A tryptophan on a helix stood out at the binding site of the target, a bacterial polymerase nucleotidyl transferase domain-containing protein. An 83-residue minibinder was varied against this site, each mutant being made from the running best and compared with it. All structures and all gains or losses in binding were computed, and none was checked by experiment.

Target sequence: MKYTTKNWIDTANYDIKTAVAETRQTIKSIIRKYICNLASLGISIQKVILFGSYANGTFTKDSDIDIAVISNEFEKMRLWDKAKYLGRAARGIPYPIEAIGVSPSEFEKSRQGTLIDEVKRNGIEIQI

Starting binder sequence: MPYLKMNDKALEKAVKELAKTNKLGREIYEKAKKFAEYMGTDNLAEMLREEIVKVQYQTENEEEFENFIKLLTKKVKEYEKLQ

Modelled complex:
């Protein structure tokens, strides 16, 4: 049996693809746990969208998991109350989640050039 | 939650300075700056307040957080007196 440079390259590419797929599976599991925590606090989530470095594949070991969480409960909530629930839901999760809380009205009415518009255009919806 | 009522510029300067020597201050400052840049906003103080609130309710090390708040409060008072 003879080894060639092509065999090593193909093996390396396969290992990288497998590692990325496992990272994505782990990220989804973490996000779903976070969503469950929000639900237990009374914040039912209608949609969750991954954005930032984990969505575009530029993440590093130190990157946050950036998500937008859309909930009817946020329609009449003050900014600080949203931050409270988003922080509390992250307690006990061993990965750094940075969540933004968005009402369905804010999500539908987003304007070009805003973070919410970028989330809508370039984010990856996570099935919950 | 005294940081919600602190002067904007004093808060920004205080957290930036604390980021040099305090682990929690560094994490808060860097995350708030990231989101301010991402959102294209000059309102760093509001991003700092939001991040501090999240940390307050996420933390399992209450002593670390209370120490950060004590240092922050002292530094903000110093900057507010300078006008």
């Amino acid at each position: 049996m003879k080894y060639t440079t092509k065999n090593w390259i193909d093996t390396a590419n396969y290992d990288i693809k497998t590692a990325v797929a496992e990272t994505r599976q782990t990220i989804k599991s973490i996000i779903r746990k976070y969503i469950c925590n929000l639900a237990s606090l009374g914040i039912s989530i209608q949609k969750v969208i991954l954005f930032g470095s984990y969505a575009n594949g530029t993440f590093t070991k130190d990157s946050d998991i950036d998500i937008a969480v859309i909930s009817n409960e946020f329609e009449k909530m003050r900014l600080w109350d949203k931050a409270k629930y988003l922080g509390r839901a992250a307690r006990g999760i061993p990965y750094p989640i940075e969540a933004i809380g968005v009402s369905p009205s804010e999500f539908e009415k987003s304007r070009q050039g805003t973070l919410i518009d970028e989330v809508k255009r370039n984010g990856i919806e996570i099935q919950i | 939650m005294p940081y919600l009522k602190m002067n904007d510029k004093a808060l920004e300067k205080a957290v930036k300075e604390l980021a040099k020597t305090n682990k929690l201050g560094r994490e808060i400052y860097e995350k708030a700056k990231k989101f301010a840049e991402y959102m294209g906003t000059d309102n760093l103080a509001e991003m700092l307040r939001e991040e501090i609130v999240k940390v307050q309710y996420q933390t399992e090390n209450e002593e670390e957080f209370e120490n950060f708040i004590k240092l922050l409060t002292k530094k903000v008072k110093e900057y507010e007196k300078l006008q």

In the starting model, binder L4 and R49 lay against that tryptophan, W80. The binder's third helix ran along target residues A83 to A90, and the following loop met target R91 and G92. From the second helix, F35, Y38 and M39 covered a hydrophobic patch formed by target F51, I100 and L115, while K31 and K34 paired with the target's acidic D64, D66 and E98.

Y57W, in the binder's third helix, was predicted to leave binding about the same, so the starting design remained the running best. Tryptophan rested against target K84 and R88 just as tyrosine had. Either ring could presumably offer a flat face to these long side chains.

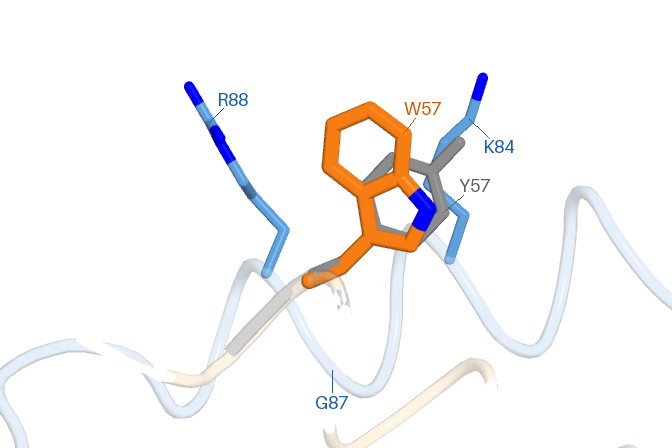
Y57W beside target K84, G87 and R88, with the old side chain in gray, the new one in orange and target residues in blue. The close-ups each come from a single predicted structure, whose polar contacts are dashed; the text follows the consensus of the predictions, so the two can differ.

The R49K mutant, altered in the same helix, was predicted to bind more tightly and became the running best. Lysine kept arginine's contact with target W80, and binder E46 gained one with target L79. The slimmer side chain may have let the helix settle better while retaining a positive charge near the ring.

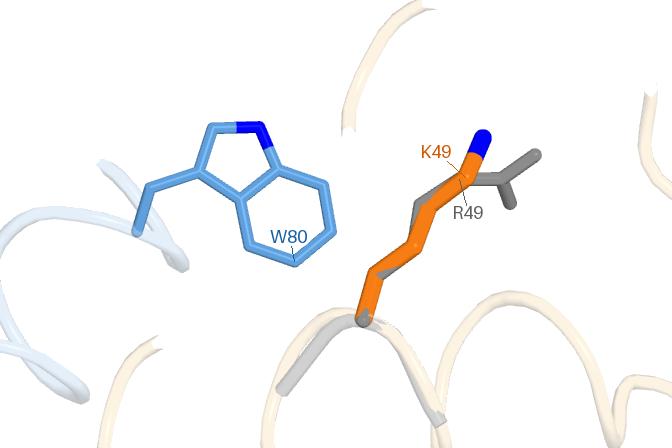
R49K beside target W80.

V53T, a turn further along, was predicted to weaken binding and was dropped. Threonine touched target A83 and K84 as valine had, and binder E50 picked up target L79. The two side chains are similar in shape, so the likely cost was a polar hydroxyl where a methyl group had been.

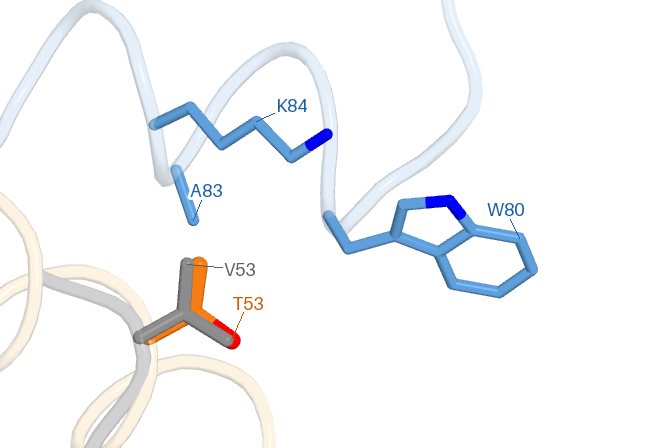
V53T with target W80, A83 and K84.

Reversing a third-helix charge with E46R made little difference to predicted binding, and glutamate stayed. Both residues leaned on target L79, and binder E50 added contacts with target L79 and W80. Charge seemed to matter little at position 46.

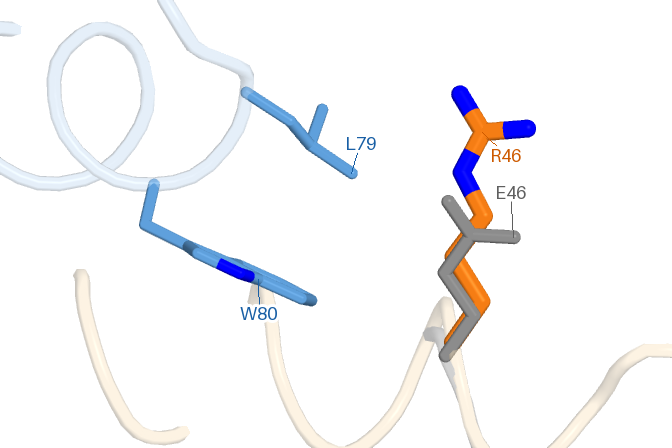
E46R near target L79 and W80.

With L4K, in the loop near the binder's N terminus, the design was predicted to bind far more weakly. Lysine still reached target W80, and binder V53 now touched it too, so no lost contact accounted for the drop. A charged group was probably a poor replacement for leucine's hydrophobic surface on this part of the ring.

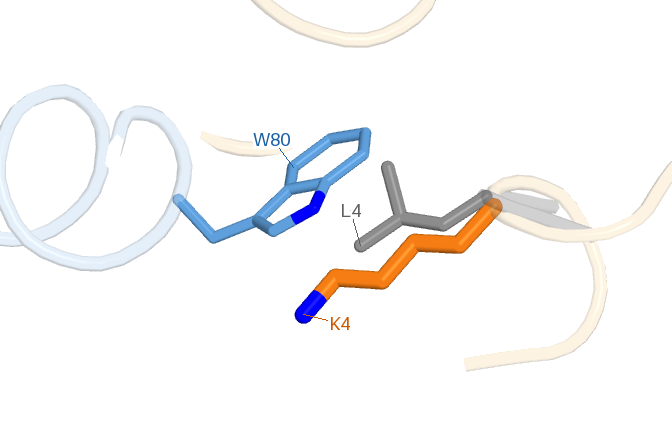
L4K next to target W80.

L4V, at the same position, was predicted to weaken binding, and leucine was retained. Valine stayed on target W80, while binder M1 gained contact with that ring and binder E50 with target L79. Being hydrophobic was apparently not enough, and leucine's extra reach may have given a closer fit.

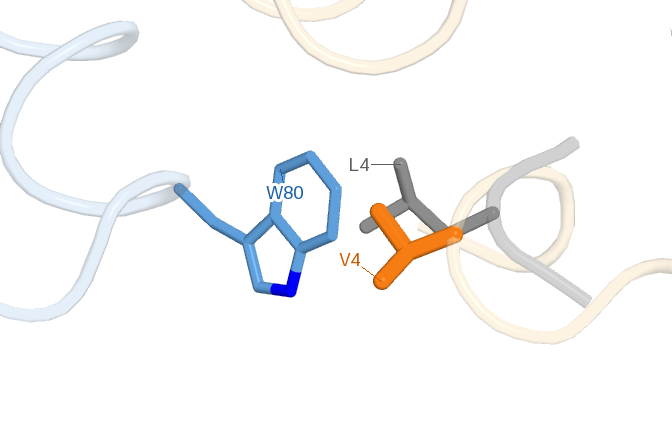
L4V next to target W80.

A mutant combining L4F with the third-helix substitution K54N was predicted to bind much more weakly and could not be placed reliably on the target. In the running best, L4 had met target W80, while K54 had lain against target A83, L86 and G87, formed a salt bridge with E98 and hydrogen-bonded to the A99 backbone. The effects of the two substitutions could not be separated.

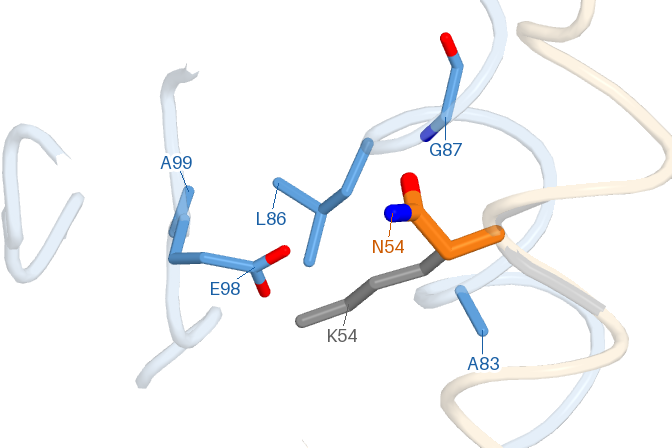
K54N with target A83, L86, G87, E98 and A99, the mutant overlaid on the earlier design's pose.

K54V alone was predicted to weaken binding greatly, again leaving no dependable binding pose. Replacing this lysine was therefore enough to disrupt the modelled complex. Valine is short, uncharged and less suited to a helix, and it probably could not stretch across the target's surface toward E98.

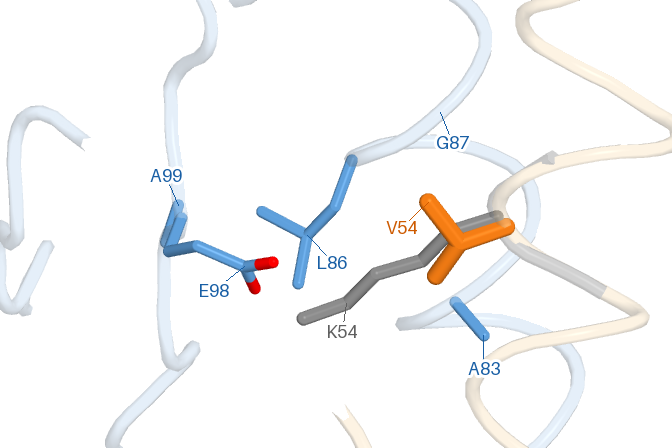
K54V with target A83, L86, G87, E98 and A99.

The E60K mutant, changed in the loop after the third helix, was predicted to bind more weakly and was set aside. Glutamate had rested on target R91 and hydrogen-bonded to the G92 backbone, whereas lysine only grazed them, although binder E50 gained target L79. Putting a positive charge in place of a negative one beside the arginine was a plausible cause.

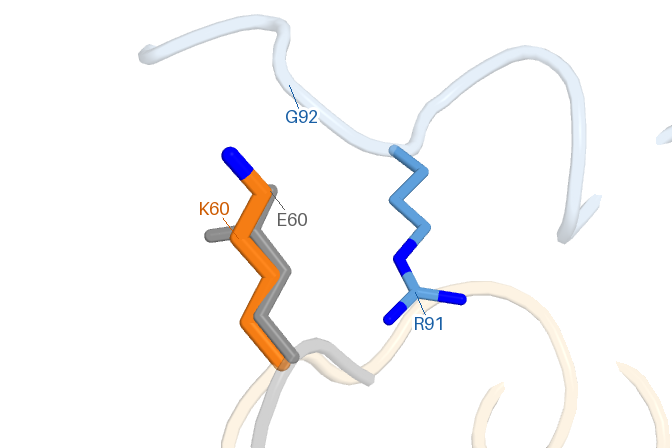
E60K beside target R91 and G92.

Together, F35E in the second helix and E50R in the third were predicted to weaken binding sharply, and no trustworthy pose emerged. F35 had sat against target F51, E98 and I100, while E50 had only brushed target L79, W80 and A83. A carboxylate may have been unwelcome among hydrophobic and acidic neighbours, but the arginine could also have contributed.

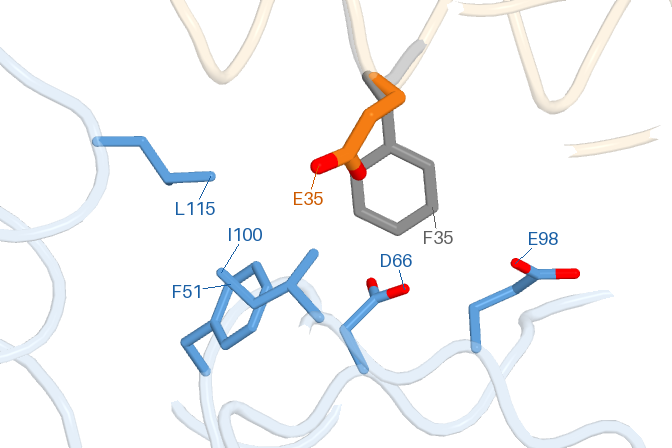
F35E with target F51, D66, E98, I100 and L115, the mutant overlaid on the earlier design's pose.

E50Y was predicted to strengthen binding and joined R49K in the running best. Where glutamate had hardly reached the target, tyrosine packed against its L79 and A83, and binder E46 gained target W80. Binder K54 lost its contact with target L86 and its hydrogen bond to the A99 backbone. Covering the nonpolar surface with a ring seemingly outweighed those losses.

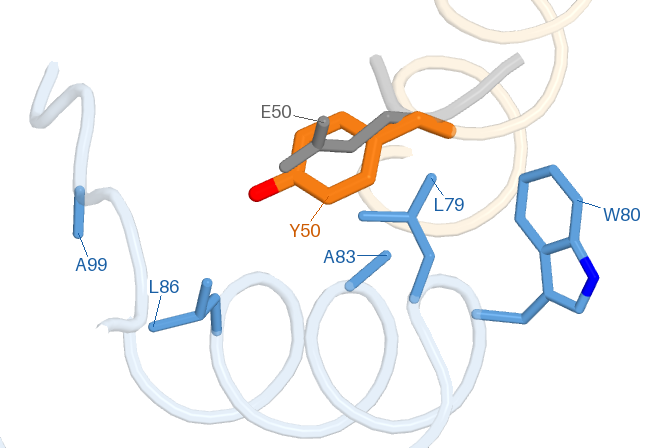
E50Y among target L79, W80, A83, L86 and A99.

The Y57Q mutant was predicted to bind more weakly, so tyrosine stayed. Glutamine preserved the contacts with target K84 and R88, and even added one with G87 and a hydrogen bond to R88. Given that tryptophan had been tolerated, a broad aromatic face appeared to be worth more here than the extra polar interaction.

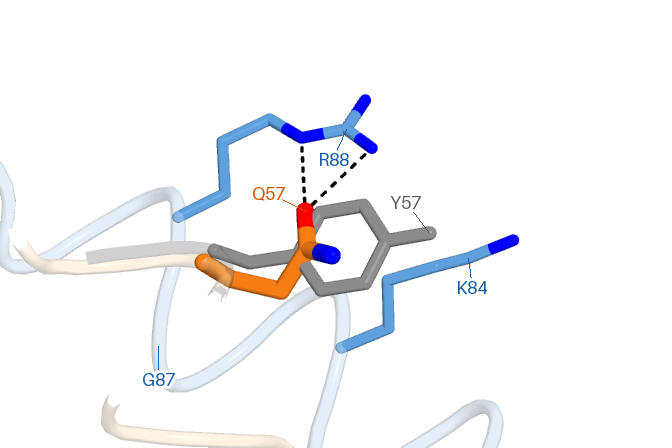
Y57Q beside target K84, G87 and R88.

Predicted binding was essentially unchanged by Y38L, in the second helix, and the substitution was not kept. Leucine took over tyrosine's contact with target L115, suggesting that neither the ring nor its hydroxyl was needed.

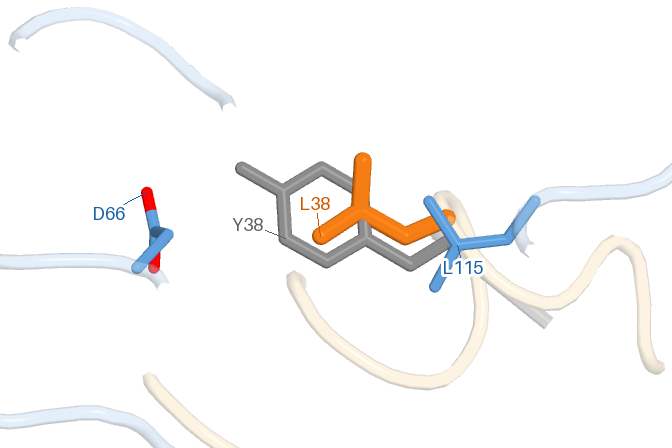
Y38L near target D66 and L115.

Shortening a side chain with E46D was predicted neither to strengthen nor to weaken binding appreciably, and the running best stood. Glutamate had touched target L79 and W80, whereas aspartate reached only W80, and binder Y38 gained target F51. As with arginine, position 46 looked permissive.

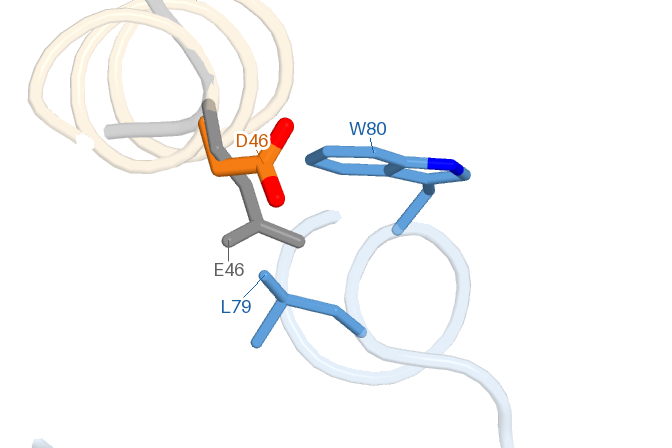
E46D near target L79 and W80.

V53P was predicted to weaken binding by a large margin. Valine's contacts with target A83 and K84 gave way to proline's with W80 and A83. Binder E46 lost target L79 and W80, and binder K49 also lost W80, though binder M1 gained it. Proline lacks the backbone hydrogen that a helix relies on, so it probably distorted this stretch.

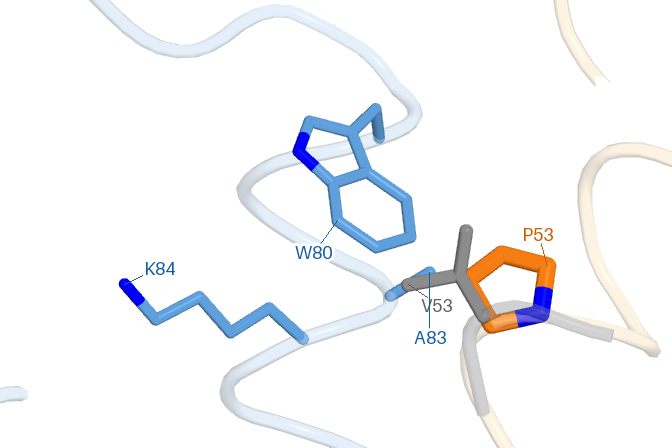
V53P with target W80, A83 and K84.

The double mutant Y38G and E60V was predicted to bind more weakly and was discarded. Glycine traded side-chain packing on target L115 for a hydrogen bond between backbones. Valine had no lasting contact where glutamate had met target R91 and G92, while binder K54 regained its bond to target A99. Either lost side chain, or glycine's flexibility within a helix, could have been responsible.

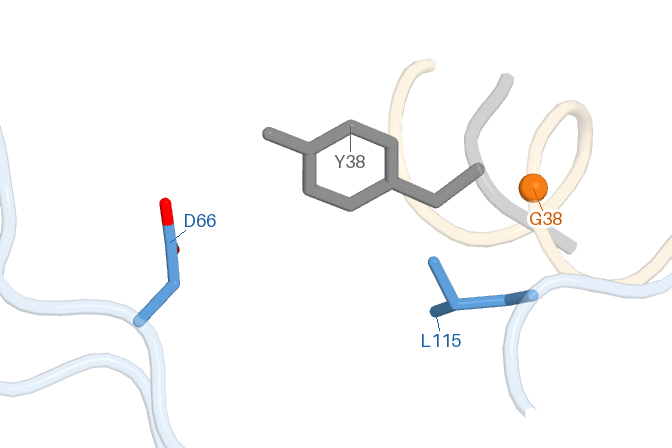
Y38G near target D66 and L115.

With A32G, in the second helix, the design was predicted to bind about as tightly as before, and alanine was retained. Neither residue made a persistent contact with the target, which fitted the lack of effect.

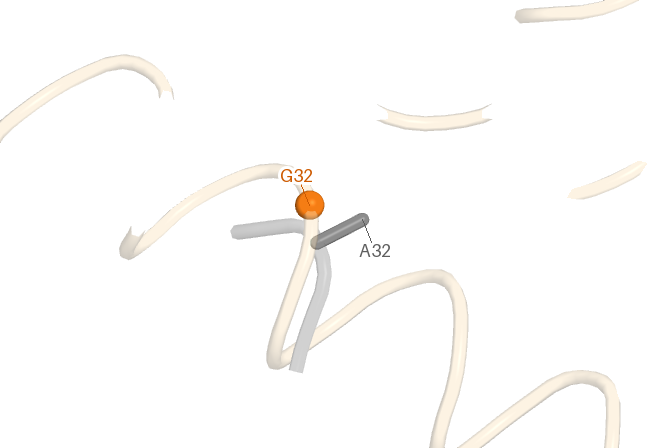
A32G, with no target residue near enough to be drawn.

Pairing E27Y in the second helix with E51Y in the third was predicted to strengthen binding, and both entered the running best. Binder E51 had held its negative charge close to target E98, whereas Y51 lay against that glutamate and hydrogen-bonded to it. Position 27 went from no stable contact to skimming E98, and binder K31 gained a salt bridge with target D64. Relief of charge repulsion was a likely explanation, but neither substitution was tested alone.

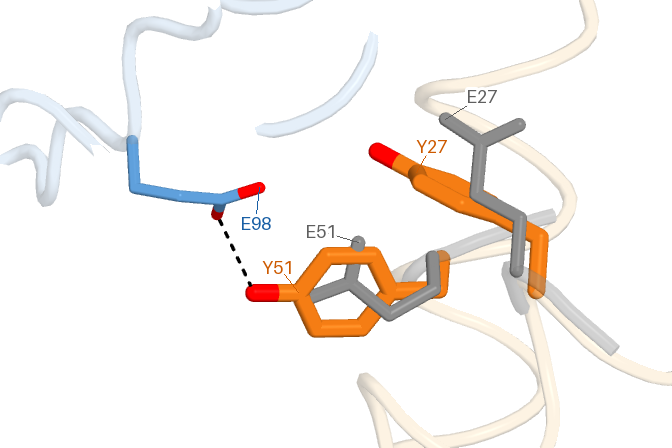
E51Y and E27Y around target E98.

F35T with E60D left predicted binding about level, and neither was carried forward. Threonine gave up phenylalanine's contact with target I100, and aspartate lost the hydrogen bond to target G92, only brushing R91. Binder K54 shifted from target A83 to G87. The contacts did not explain why these losses cost so little, though position 60 did keep its negative charge.

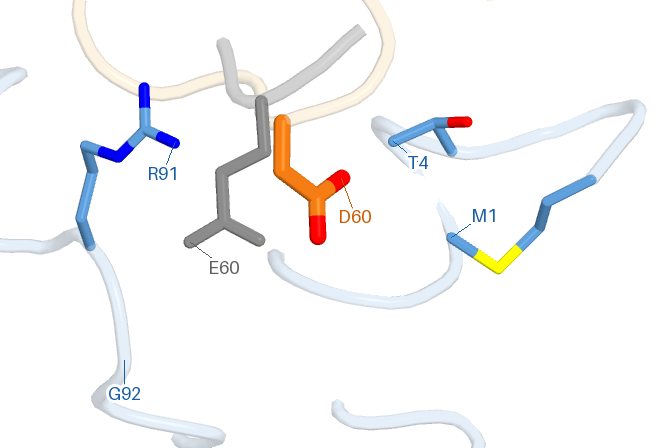
E60D with target M1, T4, R91 and G92.

The best design overall carried E27Y, R49K, E50Y and E51Y. It was predicted to bind far more tightly than the starting design, and its interface was modelled with confidence.

Final binder sequence: MPYLKMNDKALEKAVKELAKTNKLGRYIYEKAKKFAEYMGTDNLAEMLKYYIVKVQYQTENEEEFENFIKLLTKKVKEYEKLQ

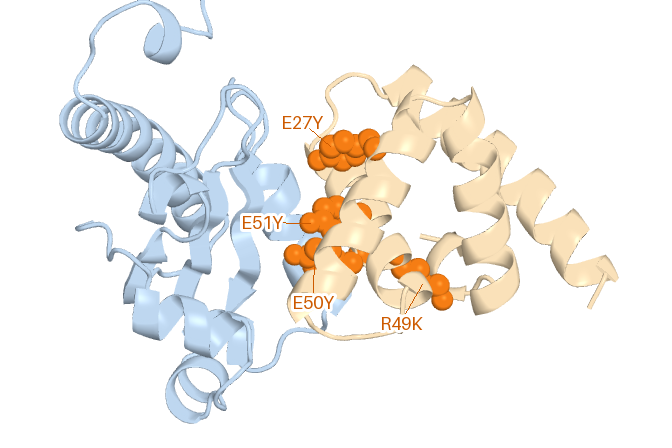
The whole final complex, with the target in pale blue, the binder in pale orange and side chains that differ from the start as orange spheres.

Taken together, the predictions favored a binder with an unbroken third helix laid along the target from L79 to A90. Around target W80, they preferred leucine at binder position 4 and lysine over arginine at 49. Along the binder helix, they favored tyrosine at 50 over target L79 and A83, a small nonpolar valine at 53, lysine at 54 reaching target E98, and an aromatic ring at 57 against target K84 and R88. Near target E98, tyrosines at binder positions 27 and 51 did better as a pair than glutamates, while an acidic residue at 60 appeared to suit target R91.

Binder positions 32 and 46 tolerated the substitutions tried, 38 accepted leucine, and 35 accepted threonine alongside E60D. The predictions argued against a charged or shorter side chain at 4, a hydroxyl or proline at 53, removing the lysine at 54 or the ring at 57, and a positive charge at 60.